# Side-chain preferences of a minibinder against a YCII-related protein

The target was a YCII-related domain-containing protein from Actinomycetes: MYLAVTAYRNGQLPPQPAVEEHWCYLDARYAERRLLCSGPQRAGTGGVLVVRAEDEESARALLDGDPLVRDGHVSYTLTAFRATRAADRAWVDP

The starting design was a 90-residue minibinder: SKLIEKAIKAAREVPRNPGAEKILKESLAILEERKKKGGNVTRKETFRAASSIVDALNKIAAGNPEGSETAKKAREAIEVLDQIIAPLIY

A model of the two together, with the target as the first chain:
Amino acid sequence: MYLAVTAYRNGQLPPQPAVEEHWCYLDARYAERRLLCSGPQRAGTGGVLVVRAEDEESARALLDGDPLVRDGHVSYTLTAFRATRAADRAWVDP
Amino acid sequence: SKLIEKAIKAAREVPRNPGAEKILKESLAILEERKKKGGNVTRKETFRAASSIVDALNKIAAGNPEGSETAKKAREAIEVLDQIIAPLIY
């Protein structure tokens, strides 16, 4: 499992067309069950995503494919973790 | 809802030009509807309306001297609108 934290570059919000494409991108990753959950940070500085990936390379490929990251609107950090506890194991177990 | 009300109030205080009148009227009406009902206007519709208002306000600011009251009010309204837009992206 990977925790992704994103940040808007230079405090600038992405343009509307990039955001529309980003929503389509995330919808497809949710349909593939590669995202567990995501949402805005309370501070308004970016988002948080919980990613199902086999390794860091796969997690980075998912994030780098996001139009907001690809087009330079957003940067991110990744933290690897193992879900040793979950309310529903179906979402976190292979 | 309080943030949306603040944004509507701030945007209405900006003197309009003829090019921005229709877009601001239509987009502010969507934000008013979001404020009143919440569930009848989706997150995506709210984002699009707020983004359209920001675009119109940026044009108003660019069409006025930087130190002018109109440009200042437009930029202040944009700052409030950005707080609405940011959480709708993720």
């Amino acid at each position: 499992m990977y925790l992704a934290v994103t940040a808007y570059r230079n405090g600038q919000l992405p343009p509307q067309p990039a955001v529309e494409e980003h929503w389509c991108y995330l919808d497809a990753r949710y349909a593939e069950r590669r995202l567990l959950c995501s949402g805005p940070q309370r501070a308004g500085t970016g988002g948080v995503l919980v990613v199902r990936a086999e390794d860091e390379e796969s997690a980075r490929a998912l994030l780098d494919g996001d139009p907001l990251v690809r087009d330079g609107h957003v940067s991110y950090t990744l933290t690897a973790f193992r879900a040793t506890r979950a309310a529903d194991r179906a979402w976190v177990d292979p | 809802s309080k943030l949306i009300e603040k944004a509507i109030k701030a945007a209405r205080e900006v003197p309009r030009n003829p090019g921005a009148e229709k877009i601001l009227k239509e987009s502010l009406a969507i934000l008013e509807e979001r404020k009143k009902k919440g569930g009848n206007v989706t997150r995506k519709e709210t984002f699009r309306a707020a983004s359209s208002i920001v675009d119109a306000l940026n044009k108003i600011a660019a069409g006025n001297p930087e130190g002018s009251e109109t440009a200042k009010k437009a930029r202040e309204a944009i700052e409030v609108l950005d707080q609405i837009i940011a959480p709708l992206i993720y």

The site on the target combined a helical face (Q16, V19, E20, H22, W23), strand residues (T6, Y8, G39, P40, G46, G47) and the loops around L13 and G44. Helix 3 of the binder lay against the helical face, where its R48 formed a salt bridge with target E20. Helix 4 met the loops, and the binder's tail, I89 and Y90, reached toward the strands.

All structures and binding effects described here were predicted by computation, and none was measured. Each mutant was made from, and compared with, the best design up to that point, called the working design.

## Helices 3 and 4 at the edge of the site

The replacement P87L changed a helix 4 proline that rested on target P40. The mutant's predicted affinity was higher than that of the starting design. The leucine lay against target R42 instead. Binder K44 gained a salt bridge with target D27, while binder A86 lost its backbone hydrogen bond to target Y8 and its contact with target L13. Leucine may have suited both the helix and the aliphatic stem of the arginine. P87L was carried forward into the working design.

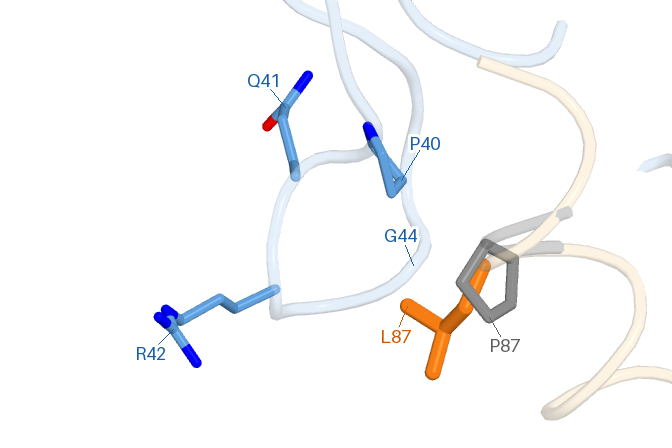
P87L beside target P40, Q41, R42 and G44, with the old side chain in gray, the new one in orange and target residues in blue. In every panel, a dashed line is a polar contact in that particular model; the text counts only contacts that most of the models share.

In helix 3, S51D replaced a serine that only grazed target Q16. Computational scoring placed the mutant below the working design. The aspartate made fuller contact with that glutamine, but partly burying a charge with no opposite partner probably cost more than the contact returned.

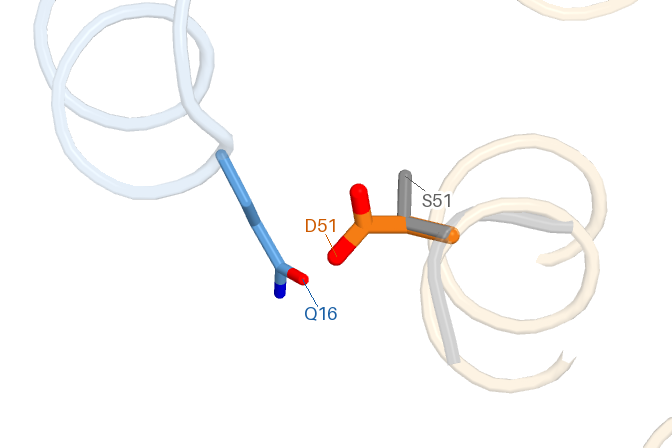
S51D beside target Q16.

L88F put an aromatic ring in place of a helix 4 leucine that made marginal contact with target W23. Its modelled affinity came out far behind that of the working design. The backbone at position 88 gained a hydrogen bond to that tryptophan, but binder A86, L87 and I89 lost their contacts with target G44, R42 and P14, respectively. Accommodating the ring may have shifted the end of the helix.

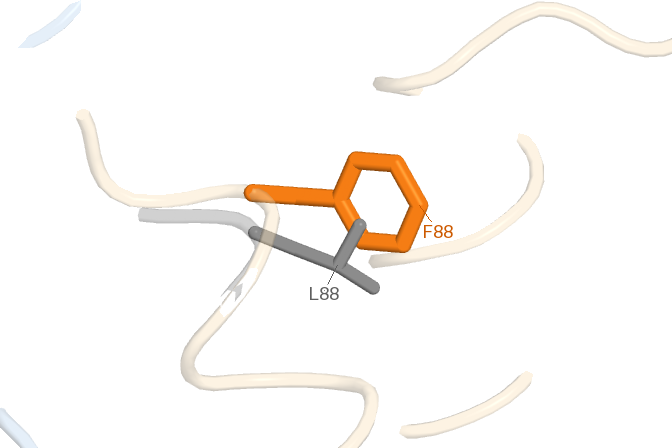
L88F, with no target residue near enough to be drawn.

L88I exchanged the same leucine, at the fringe of target W23, for its isomer. The expected affinity was lower than that of the working design. Isoleucine brushed the tryptophan just as lightly, so the contacts did not explain the decline.

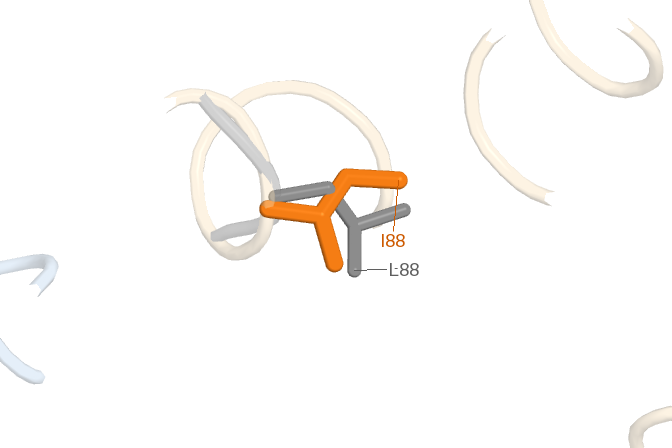
L88I, with no target residue within drawing distance.

## The tail against the strands

Y90R replaced the terminal tyrosine, which hydrogen-bonded to target T6 and nestled among target T6, Y8, H22, G39, P40, G46, G47, L49 and L68. The prediction placed this mutant far below the working design. Arginine kept the hydrogen bond and still lay against target H22, G39, P40 and G47, but lost the remaining packing, including that with the leucines. A flexible, charged chain was probably a poor substitute for a flat ring in this largely nonpolar pocket.

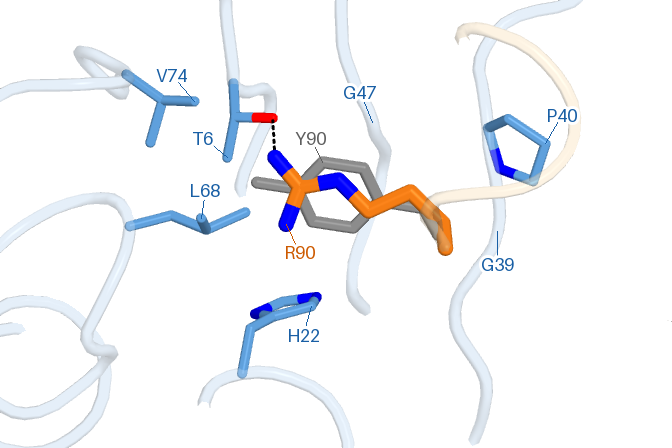
Y90R among target T6, H22, G39, P40, G47, L68 and V74.

Y90N put a short amide in place of the same pocket-filling tyrosine. Set against the working design, its computed affinity fell far behind. Asparagine engaged only target H22, through packing and a hydrogen bond, while binder A86 regained its backbone bond to target Y8. Together with Y90R, this suggested that hydrogen bonding could not compensate for leaving the pocket poorly filled.

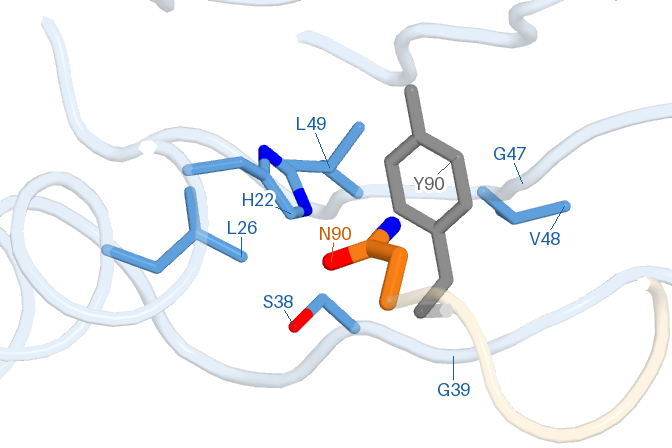
Y90N near target H22, S38, G39, G47 and L49.

## Helix 3 and the preceding loop

V41M altered a binder loop residue that had no persistent contact with the target. Its affinity was predicted to be lower than that of the working design. Methionine found no lasting partner either, and the interface offered no explanation.

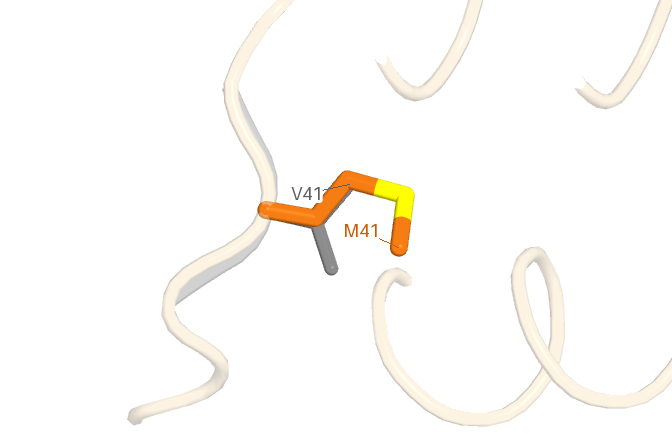
V41M, with no target residue close enough to appear.

F47I replaced a helix 3 phenylalanine that lay across target Q16, V19 and W23. Scoring of the model put it far below the working design. Isoleucine still reached target Q16 and W23 but not V19, and the salt bridge between binder K44 and target D27 disappeared. Branching at the β-carbon, which crowds a helical backbone, may have disturbed the seating of helix 3.

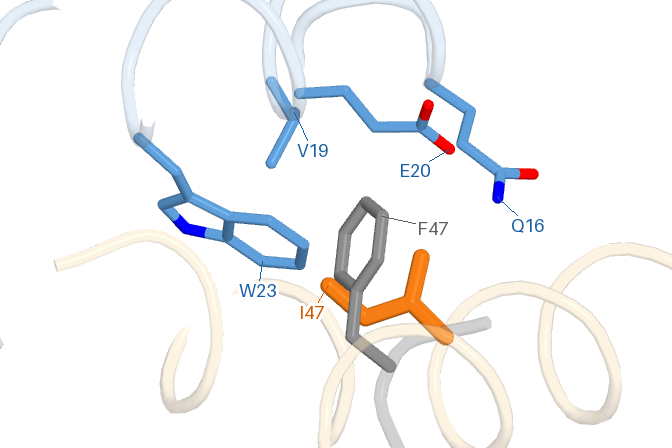
F47I facing target Q16, V19, E20 and W23.

## Where helix 4 meets the tail

A86I enlarged a helix 4 alanine that sat against target G44. Its predicted affinity trailed that of the working design by a wide margin. Isoleucine added contact with target L13, and backbone hydrogen bonds formed from binder L88 to target W23 and from binder Y90 to target S38. However, binder L87, I89 and Y90 parted from target R42, P14 and L68, respectively. The extra bulk appeared to displace the neighbouring side chains.

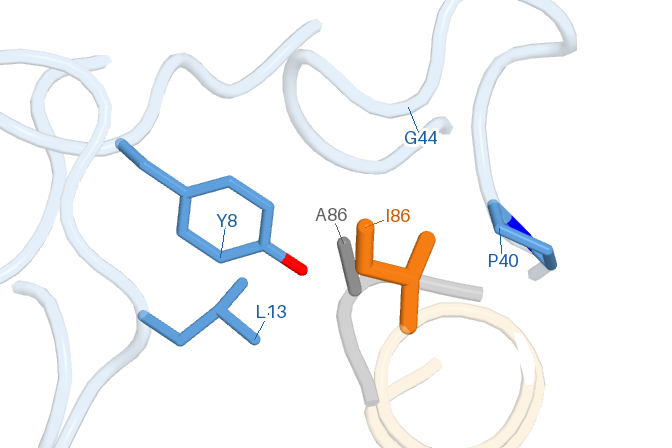
A86I among target Y8, L13, P40 and G44.

I89L changed the tail isoleucine, whose side chain touched target Y8, P14 and V19 and whose backbone hydrogen-bonded to target H22 and W23. The computed affinity was far lower than that of the working design. The mutant could not be placed reliably on the target, so no new contacts could be assigned. Since these residues are isomers, shape was presumably more important here than hydrophobicity alone.

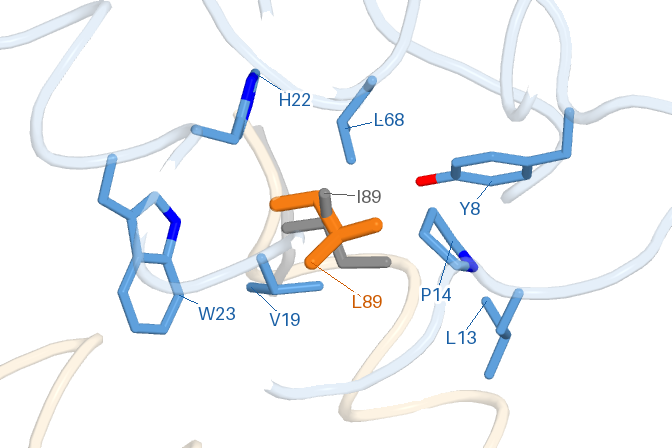
I89L with target Y8, P14, V19, H22 and W23.

A86M introduced a long, unbranched side chain where alanine met target G44. The calculation ranked it below the working design. Methionine left that glycine for target Y8, Q12 and L13 and made a backbone hydrogen bond to Y8, while binder L87 lost target R42. Its flexibility may have made the added volume less disruptive than that of isoleucine.

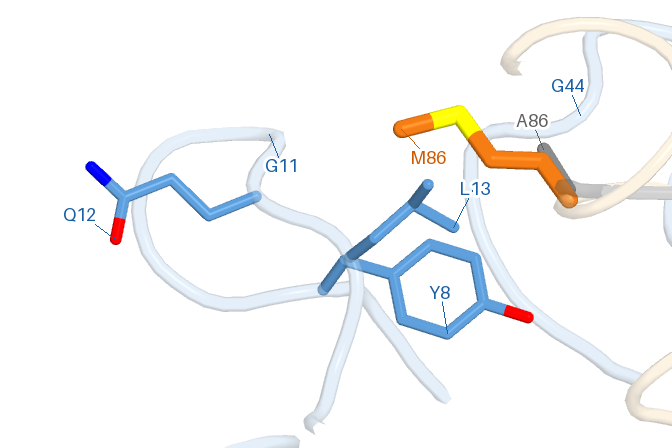
A86M near target Y8, G11, Q12, L13 and G44.

A86H placed a polar ring at the same alanine position beside target G44. Its modelled affinity came out far behind that of the working design. Histidine hydrogen-bonded to target Y8 and the backbone of target Q41, and pressed against target Y8, P40, G44 and G46. The backbone bonds seen with A86I reappeared, but binder L87 lost target R42, and binder Y90 lost target Y8 and L68. Each larger residue tried at position 86 thus seemed to gain contacts at its neighbours' expense.

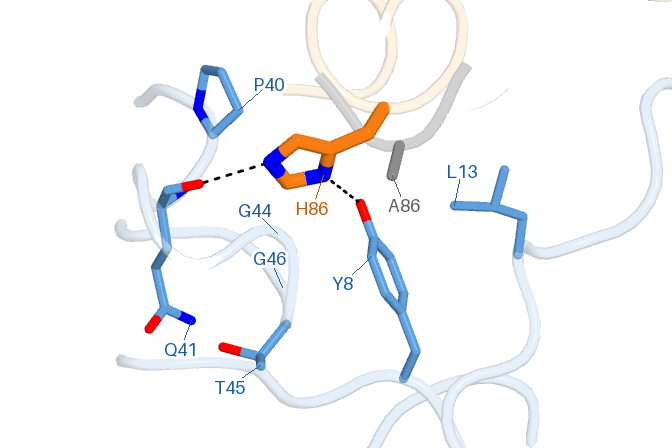
A86H among target Y8, P40, Q41, G44 and G46.

## Around target W23 and R42

K44R replaced a helix 3 lysine that leaned on target W23 and formed a salt bridge with target D27. The predicted affinity was higher than that of the working design. Arginine kept the same partners, so the contacts alone did not explain the gain, although its flat guanidinium group may have paired better with the carboxylate and the indole ring. The working design became P87L+K44R.

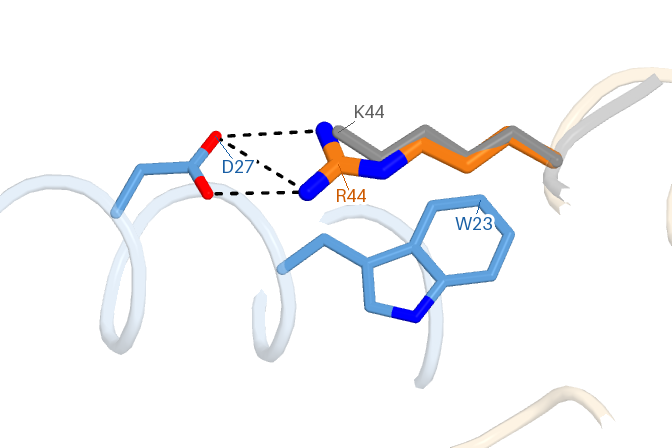
K44R beside target W23 and D27.

I89F enlarged the tail isoleucine, which in this design touched target Y8, P14 and V19 and made a backbone hydrogen bond to target W23. Computational scoring placed the mutant far below the working design. As with leucine, no dependable bound arrangement emerged. The space may have been closely matched to isoleucine, though there were no reliable contacts to confirm this.

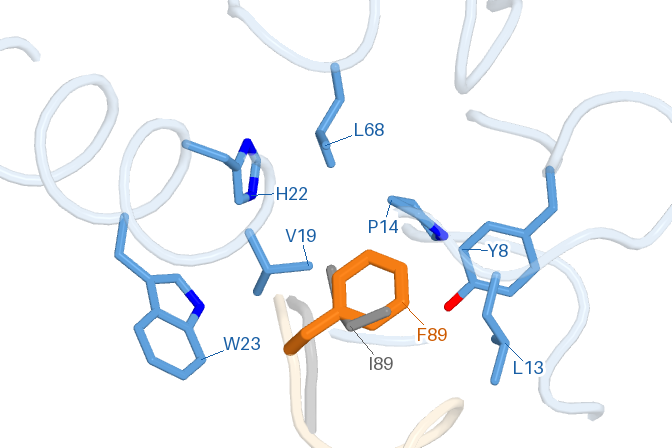
I89F with target Y8, P14, V19, H22 and W23.

L87E put a negative charge where leucine rested on target R42. Its expected affinity fell far short of the working design's. Glutamate formed no salt bridge with the arginine and merely skimmed target P40. Binder A86 lost target G44, while binder L88 gained a backbone hydrogen bond to target W23. Position 87 apparently benefited from nonpolar contact, despite the positive charge nearby.

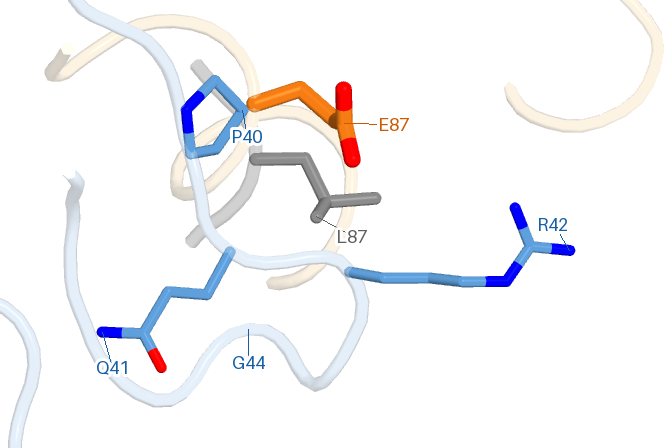
L87E near target P40, Q41, R42 and G44.

F47A removed the ring that spanned target Q16, V19 and W23. The computed affinity was about the same as that of the working design, which kept its phenylalanine. Alanine touched only target W23, binder S51 settled against target Q16, and binder Y90 lost target L68. The ring therefore seemed dispensable, and the penalty for F47I more likely reflected the shape of isoleucine than the lost contact with target V19.

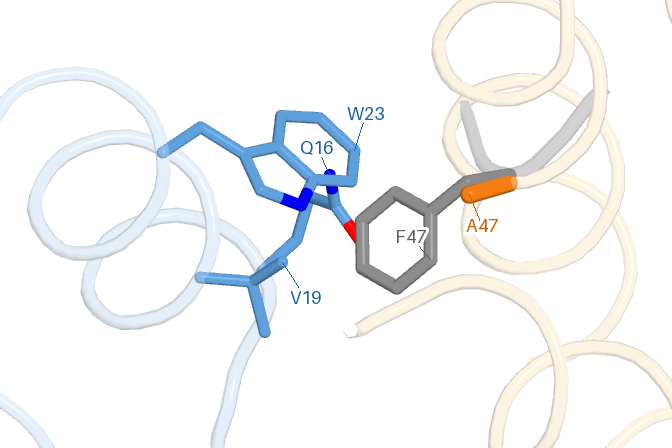
F47A facing target Q16, V19 and W23.

L87P restored the original proline in place of the leucine lying against target R42. The prediction ranked it below the working design. Proline returned to target P40 and binder A86 recovered its backbone bond to target Y8, but binder Y90 lost target L49. This supported the inference that leucine suited the position better, whether lysine or arginine occupied binder position 44.

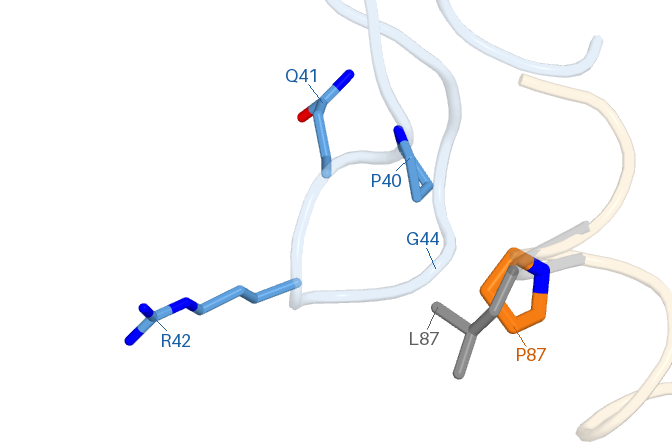
L87P beside target P40, Q41, R42 and G44.

## The interface as a whole

The best design overall was P87L+K44R, which had a confidently modelled interface and was predicted to bind better than the starting design.

Its sequence was: SKLIEKAIKAAREVPRNPGAEKILKESLAILEERKKKGGNVTRRETFRAASSIVDALNKIAAGNPEGSETAKKAREAIEVLDQIIALLIY

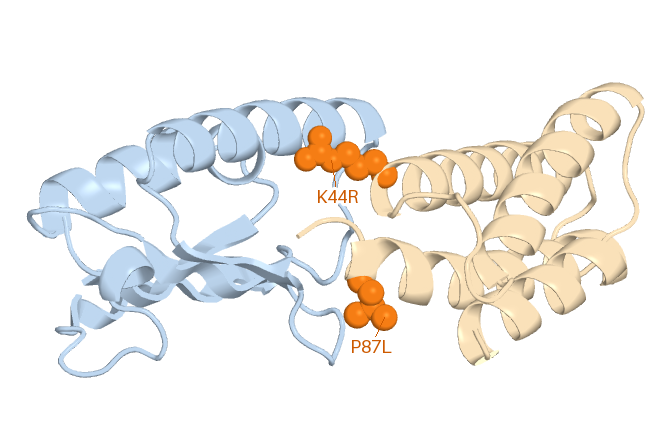
The whole final complex, with the target in pale blue, the binder in pale orange and the side chains changed by P87L+K44R as orange spheres.

The predictions favored a binder anchored by its tail, with tyrosine at position 90 filling the pocket around target T6 and isoleucine at 89 fitting among target Y8, P14 and V19. In helix 4, they preferred a small alanine at 86, a nonpolar leucine at 87 against target R42, and leucine at 88. In helix 3, they preferred arginine at 44 beside target W23 and D27, and accepted phenylalanine or alanine at 47. Binder R48 still paired with target E20, and binder D82 and I85 touched target L13, but these positions were not varied.

The predictions disfavored added bulk at 86, isoleucine at 47, isoleucine or phenylalanine at 88, acidic residues at 51 or 87, methionine at 41, and every replacement tried in the tail. New hydrogen bonds or contacts brought no predicted benefit when they came with a loss of the packing between binder L87 and target R42.